# Mutational analysis of a minibinder against a TY-Chap N-terminal domain

The binder covers a surface of β-strands and surrounding loops, with one adjoining helical residue, on a TY-Chap N-terminal domain-containing protein from Chloroflexota. This surface mixes aliphatic, aromatic and charged side chains.

Target sequence, possibly one domain of the protein: MKASTPETRIQMFREQLRALMEAPPGSAVVFEIPGRPLAYVQLERTPEGLRGEVCSGDWGPRRRARPLPRAAQERLRGMGWILPPRLREQNPFKPFSPGDPEAIAQEIERIFREIYQCPPDYTVRTEGVLHAKP

Starting minibinder, 65 residues: MRIEKVFLDQIGENYLLIVEIDGKEYTYFGNVKKIAKIIREILEESGTPNVQLEKNLEWLEEELQ

The two are predicted to dock like this:
């Protein structure tokens, strides 16, 4: 992929989420920014739909931490995400029941652009749907 | 098996790992080798992806090198 646009990223998110909807509960897909290991969005397949997580950046060894700024945390909360009391141990999350791949794909694009402040031509890496073992 | 919380902190030369699995909290303490082994065992037993544990394990393994 030589050029990255909102349209091509959203299409890729949507297709991955459609695949995730067909996977067993516990399966997941992770979208991450190359070179920024604490900038990622995860979707997990649940019995009720999908569960999103946005990396807080606040966990792990302190020299590796890149906590979301307070403004980003408040913006994420304004998007309906739940911020746990201790971001050092749990990421912000949002249940989607039953989950709409198109709507969630657009929300993932907003998270990378607005929460992680990625540039308009950013690229995203994923290893695809990681299936739970039955 | 659902891993709900992952806390890892360094205390001197050792590490404190606290995980919440299926609503129960487990606490482990030890050197980098011991904690890395515990994380690997949790991931294998889970059978499901967990990005927090995987990234914490990666960082601990870098310290072993």
């Amino acid at each position: 992929m030589k050029a990255s646009t909102p349209e091509t990223r959203i299409q890729m998110f949507r297709e991955q989420l459609r695949a995730l909807m067909e996977a067993p509960p516990g399966s997941a897909v992770v979208f991450e920014i190359p070179g920024r290991p604490l900038a990622y969005v995860q979707l997990e397949r649940t019995p009720e739909g999908l569960r999103g997580e946005v990396c807080s950046g606040d966990w792990g060894p302190r020299r590796r931490a890149r906590p979301l700024p307070r403004a980003a945390q408040e913006r994420l909360r304004g998007m309906g995400w739940i911020l746990p009391p201790r971001l050092r141990e749990q990421n912000p999350f949002k249940p989607f029941s039953p989950g709409d791949p198109e709507a969630i794909a657009q929300e993932i694009e907003r998270i990378f652009r607005e929460i992680y402040q990625c540039p308009p031509d950013y690229t995203v890496r994923t290893e695809g749907v990681l299936h739970a073992k039955p | 098996m659902r891993i709900e919380k992952v806390f890892l902190d360094q205390i001197g030369e050792n590490y404190l790992l606290i995980v919440e699995i299926d609503g129960k909290e487990y606490t482990y303490f030890g050197n980098v080798k011991k904690i890395a082994k515990i994380i690997r065992e949790i991931l294998e037993e889970s059978g499901t992806p967990n990005v927090q544990l995987e990234k914490n394990l990666e960082w601990l393994e870098e310290e072993l090198q």

All structures and changes in binding described here are computed, not measured experimentally. Each step mutates the binder and is compared with the baseline, the best design up to that point.

## Step 1: K5N + K55Y

Predicted affinity falls sharply with K5N + K55Y. In the baseline, binder Lys5 forms a salt bridge with target Glu89, and binder Lys55 with target Glu32. Neutral replacements would forfeit both pairings, but the variant has no reliable placement and the two effects cannot be separated.

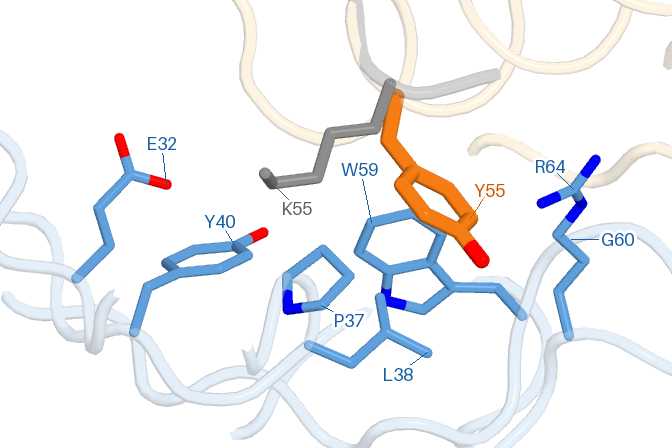
K55Y overlaid on the baseline pose, with the old side chain gray, the new one orange, and target residues including Glu32, Tyr40 and Trp59 blue. These views use one predicted model apiece and draw its polar contacts as dashes; the text goes by what most predictions agree on, which may be fewer bonds.

## Step 2: G47Y + T48Q + V51G

G47Y + T48Q + V51G is predicted to be severely damaging. Binder Gly47 normally makes a backbone hydrogen bond with target Lys133, Thr48 grazes target Gly26 and Ala132, and Val51 rests on target Val30 and Tyr40. The variant's binding mode is uncertain, although restricted loop flexibility and lost hydrophobic packing are plausible causes.

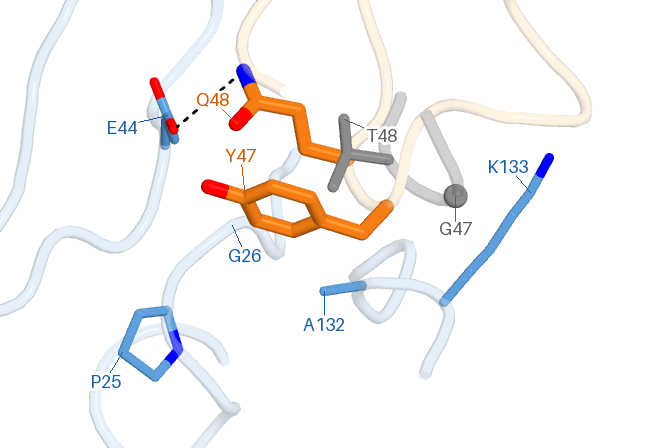
G47Y and T48Q with target Gly26, Ala132 and Lys133.

## Step 3: F7D + G47S

With F7D + G47S, the modelled interaction gets weaker. Binder Phe7 lies against target Arg88; aspartate keeps that contact and adds a salt bridge, but brings negative charge near target Glu89. Binder Ser47 retains the backbone bond to target Lys133, and nearby binder residues add others. Repulsion or the loss of aromatic surface may outweigh these gains.

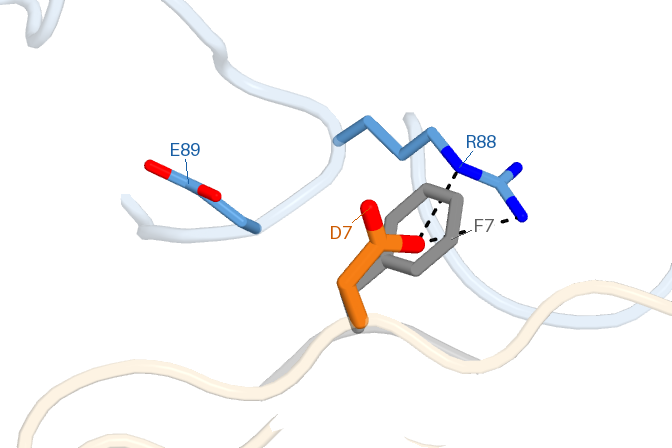
F7D with target Arg88 and Glu89.

## Step 4: R2M + W59F + E62D

Predicted affinity decreases for R2M + W59F + E62D. The salt bridges from binder Arg2 to target Glu44 and from binder Lys5 to target Glu89 disappear. The smaller ring at binder position 59 no longer reaches the target's own Trp59, while binder Asp62 still pairs with target Arg64. Any of these losses could contribute.

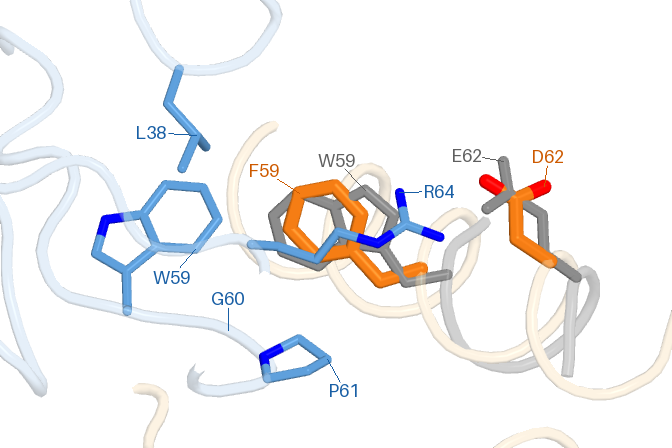
W59F and E62D with target Leu38, Trp59, Pro61 and Arg64.

## Step 5: R2V + V6L + D9G

The modelled interaction becomes much weaker with R2V + V6L + D9G. Binder Arg2 and Asp9 supply salt bridges to target Glu44 and Arg88, respectively, and binder Val6 bonds through its backbone to target Glu89. Removing the charges may be costly, and glycine may loosen the strand, but no dependable complex is available to check this.

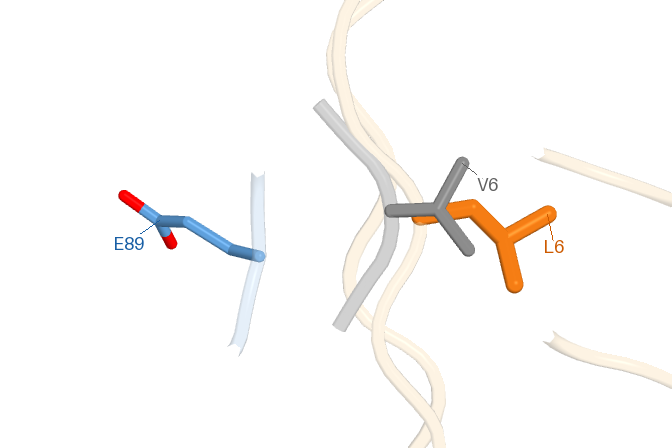
V6L overlaid on the baseline pose, with target Glu89.

## Step 6: R2H + V51M + Q52F

After R2H + V51M + Q52F, predicted affinity falls steeply. The original binder residues engage different parts of the target: Arg2 pairs with target Glu44, Val51 meets target Val30 and Tyr40, and Gln52 lies against target Trp59. The variant cannot be positioned with confidence, leaving the responsible mutation unidentified.

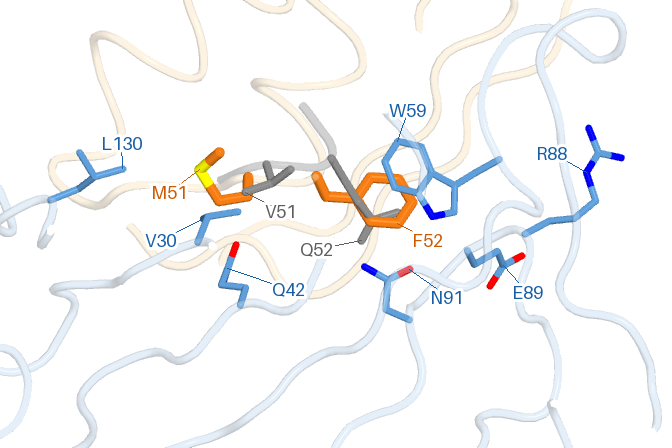
Q52F and V51M with target Val30, Gln42, Trp59 and Glu89.

## Step 7: V6E + F7A + E62Y

V6E + F7A + E62Y is predicted to be highly damaging. No trustworthy arrangement emerges, so the explanation is inferred from the baseline. Binder Glu6 would put an acid near target Glu89, alanine would remove the ring that covers target Arg88, and tyrosine could not replace the salt bridge from binder Glu62 to target Arg64.

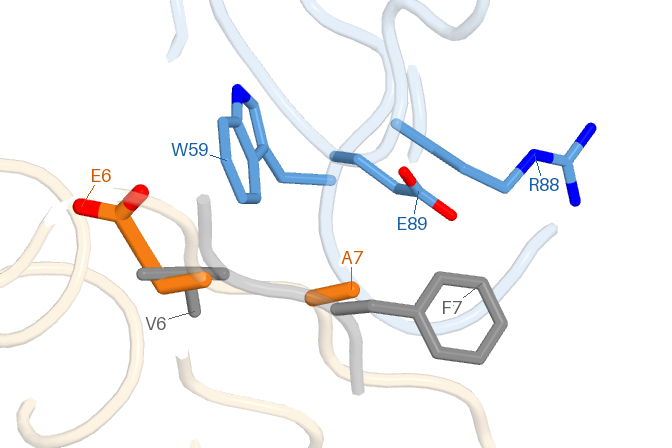
V6E and F7A with target Trp59, Arg88 and Glu89.

## Step 8: I42L + V51M

Predicted affinity rises with I42L + V51M, and both mutations enter the baseline. Binder position 42 has no persistent target contact before or after. Binder Met51, like valine, sits on target Val30 and Tyr40, where its longer, flexible side chain may fit better. Binder Gln52 gains a hydrogen bond to the backbone of target Glu89, while binder Trp59 loses contact with target Gly60. An indirect contribution from I42L remains possible.

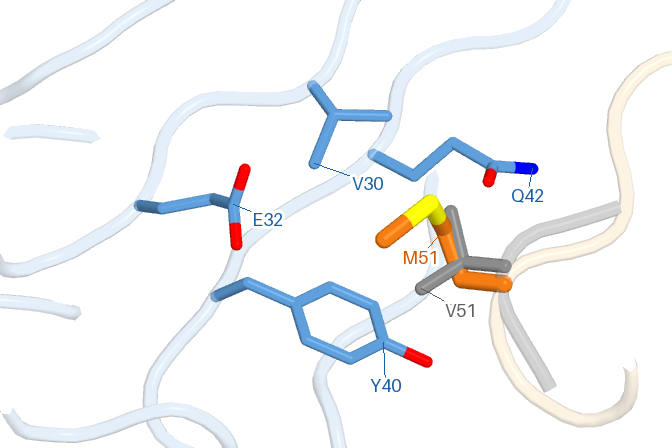
V51M with target Val30, Glu32, Tyr40 and Gln42.

## Step 9: E4S + P49R + N56V

E4S + P49R + N56V is predicted to be tolerated, with no clear change, so the baseline stays. Binder position 4 remains peripheral. Replacing binder Pro49 with arginine trades target Ala28 for Val30, keeps target Leu130 and adds a salt bridge to target Glu127. Binder Val56 settles against target Trp59. The added contacts yield no evident benefit.

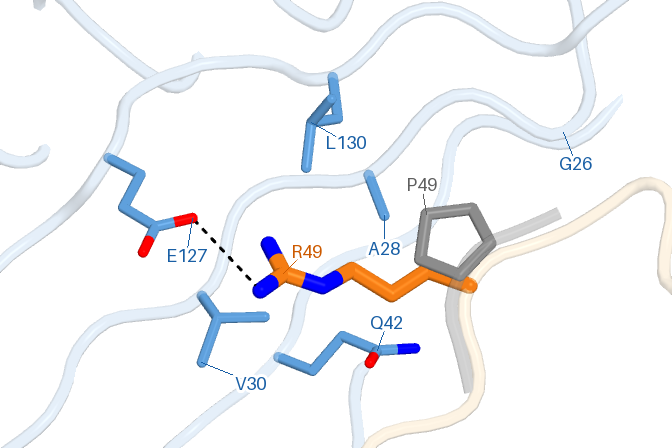
P49R with target Ala28, Val30, Glu127 and Leu130.

## Step 10: R2K

R2K leaves predicted affinity essentially unchanged and is not retained. Lysine preserves the salt bridge to target Glu44 without arginine's close approach to the like-charged target Arg51. Either basic side chain appears adequate here.

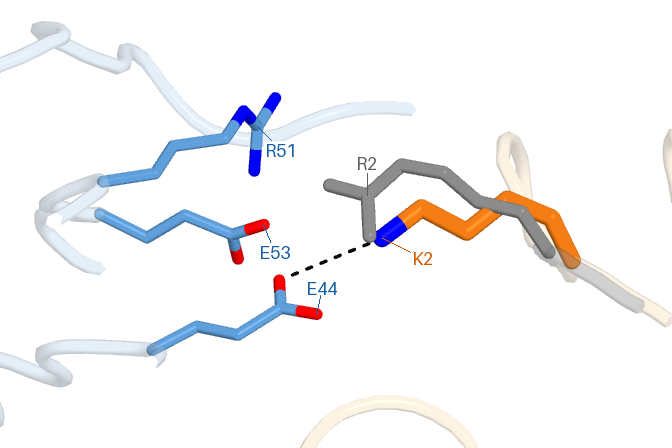
R2K with target Glu44, Arg51 and Glu53.

## Step 11: Q52M

The modelled interaction gets stronger with Q52M, which is carried forward. Methionine gives up glutamine's hydrogen bond to the backbone of target Glu89 but stays against target Trp59, which binder Asn56 now also contacts. A flexible nonpolar side chain probably suits this aromatic surface better than an amide, which is costly to remove from water.

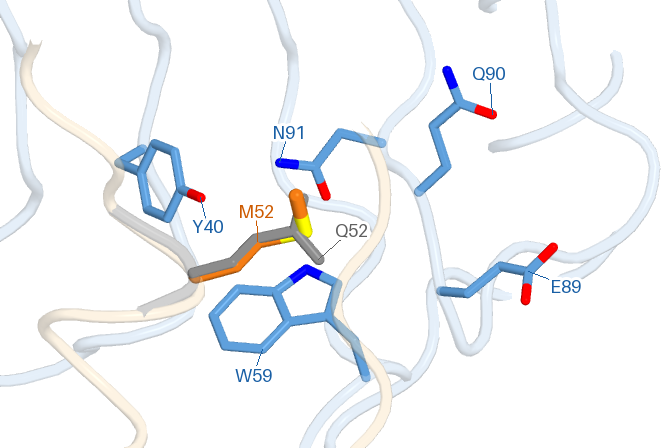
Q52M with target Tyr40, Trp59, Glu89 and Gln90.

## Step 12: V6M + P49D

V6M + P49D brings a large decrease in predicted affinity. Binder Met6 keeps the backbone bond to target Glu89, but neighbouring Lys5 loses its salt bridge to that residue. Binder Asp49 still touches target Leu130 while losing proline's contact with target Ala28. Both the broken ion pair and a short carboxylate on a nonpolar patch may contribute.

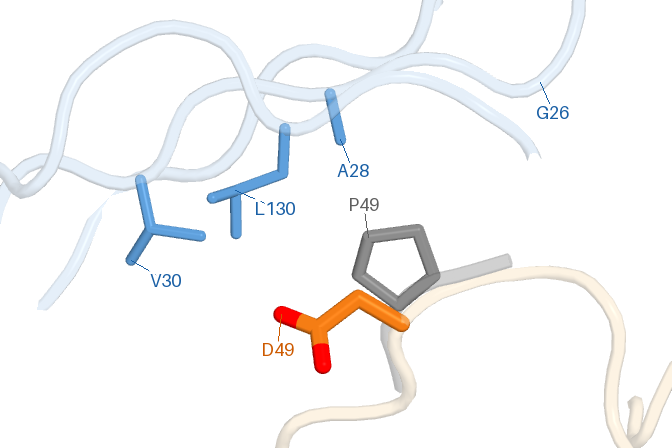
P49D with target Gly26, Ala28, Val30 and Leu130.

## Step 13: Y15F + E62D

Y15F + E62D is predicted to be damaging. Binder position 15 loses its glancing contact with target Pro61 and Arg63, whereas binder Asp62 maintains the salt bridge to target Arg64. Binder Leu8 and Asn56 disengage from target Pro61 and Trp59, respectively. The shorter acid might shift the helix, but its effect is not isolated.

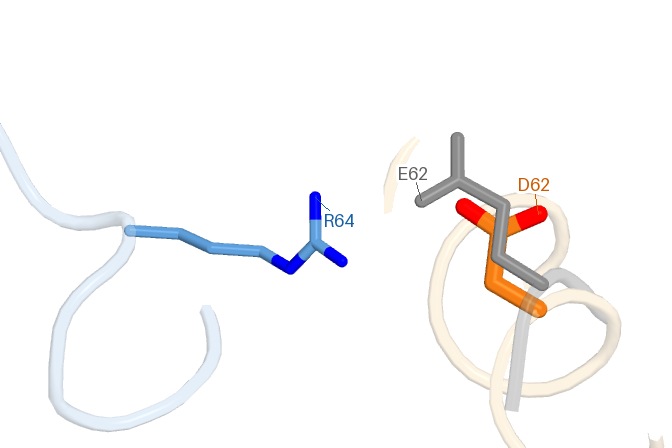
E62D with target Arg64.

## Step 14: T48S + N50H + N56H

Predicted affinity increases with T48S + N50H + N56H, and all three join the baseline. Binder Ser48 keeps threonine's contact with target Gly26 and adds a hydrogen bond to its backbone. Binder His56 replaces an amide with a ring against target Trp59, while position 50 still lacks a stable partner. Binder Met52 also reaches target Glu89 and Gln90. The new bond and broader packing may share the credit.

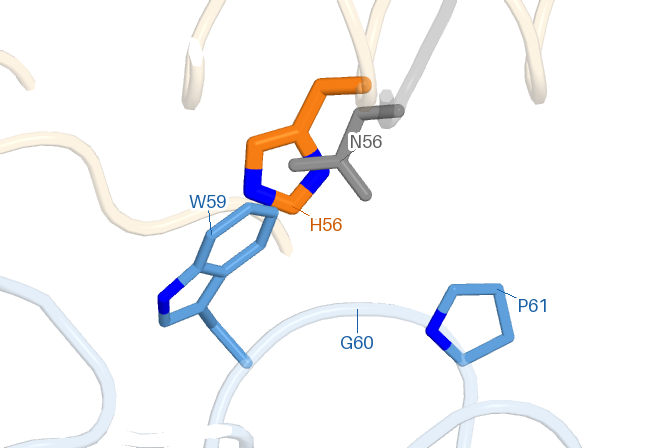
N56H with target Trp59, Gly60 and Pro61.

## Step 15: K55L

K55L makes the modelled interaction far weaker. Binder Lys55 lies along target Tyr40 and Trp59, pairs with target Glu32 and hydrogen-bonds to the backbone of target Pro37. Leucine retains only the contact with target Trp59, suggesting that this site needs both lysine's reach and its charged tip.

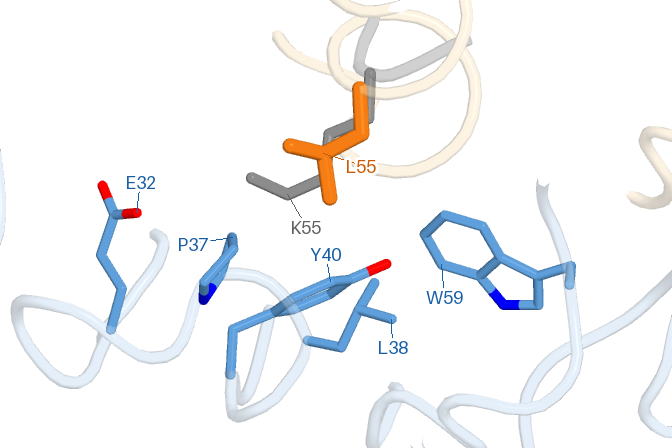
K55L with target Glu32, Pro37, Tyr40 and Trp59.

## Step 16: K5N

Predicted affinity falls greatly with K5N. Asparagine still contacts target Glu89 and Gln90 but cannot form lysine's salt bridge to Glu89. Because the packing persists, the missing charge pair is the likely cause, and a new contact between binder Phe7 and target Glu89 does not compensate.

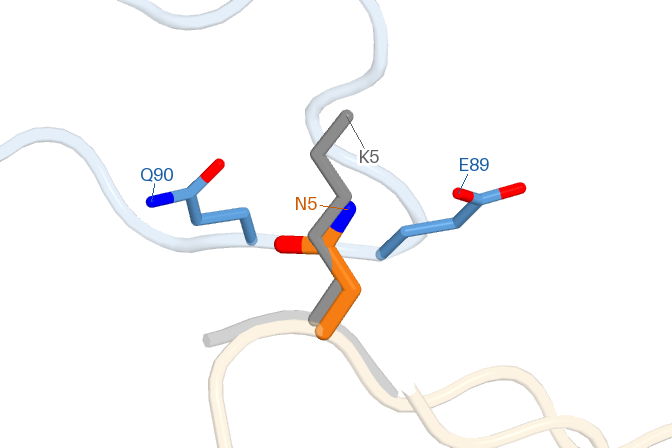
K5N with target Glu89 and Gln90.

## Final design: I42L + T48S + N50H + V51M + Q52M + N56H

The best design combines steps 8, 11 and 14. Its interface is confidently modelled, and its predicted affinity is far higher than that of the starting binder.

Final sequence: MRIEKVFLDQIGENYLLIVEIDGKEYTYFGNVKKIAKIIRELLEESGSPHMMLEKHLEWLEEELQ

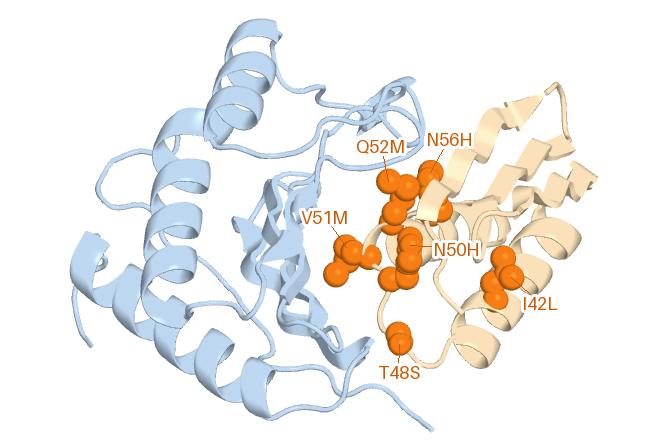
The whole final complex, with the target pale blue, the binder pale orange and side chains that differ from the start as orange spheres.

The predictions favor a binder helix that combines nonpolar packing with well-placed charges. Methionine at binder position 52 suits target Trp59 and is the only improvement isolated by a single mutation. Binder Met51 against target Val30 and Tyr40, His56 against target Trp59, and Ser48 beside target Gly26 are favored within combinations. The clearest predicted requirements are lysines at binder positions 5 and 55, facing target Glu89 and Glu32, while position 2 accepts arginine or lysine opposite target Glu44.

Less directly, the predictions favor keeping binder Val6 and Gly47 at the backbone hydrogen bonds, aromatic Phe7 and Trp59, Pro49 on the nonpolar patch, and Glu62 opposite target Arg64. They argue against neutralizing either key lysine and, more tentatively, against placing acids beside target Glu89 or over target Ala28 and Leu130.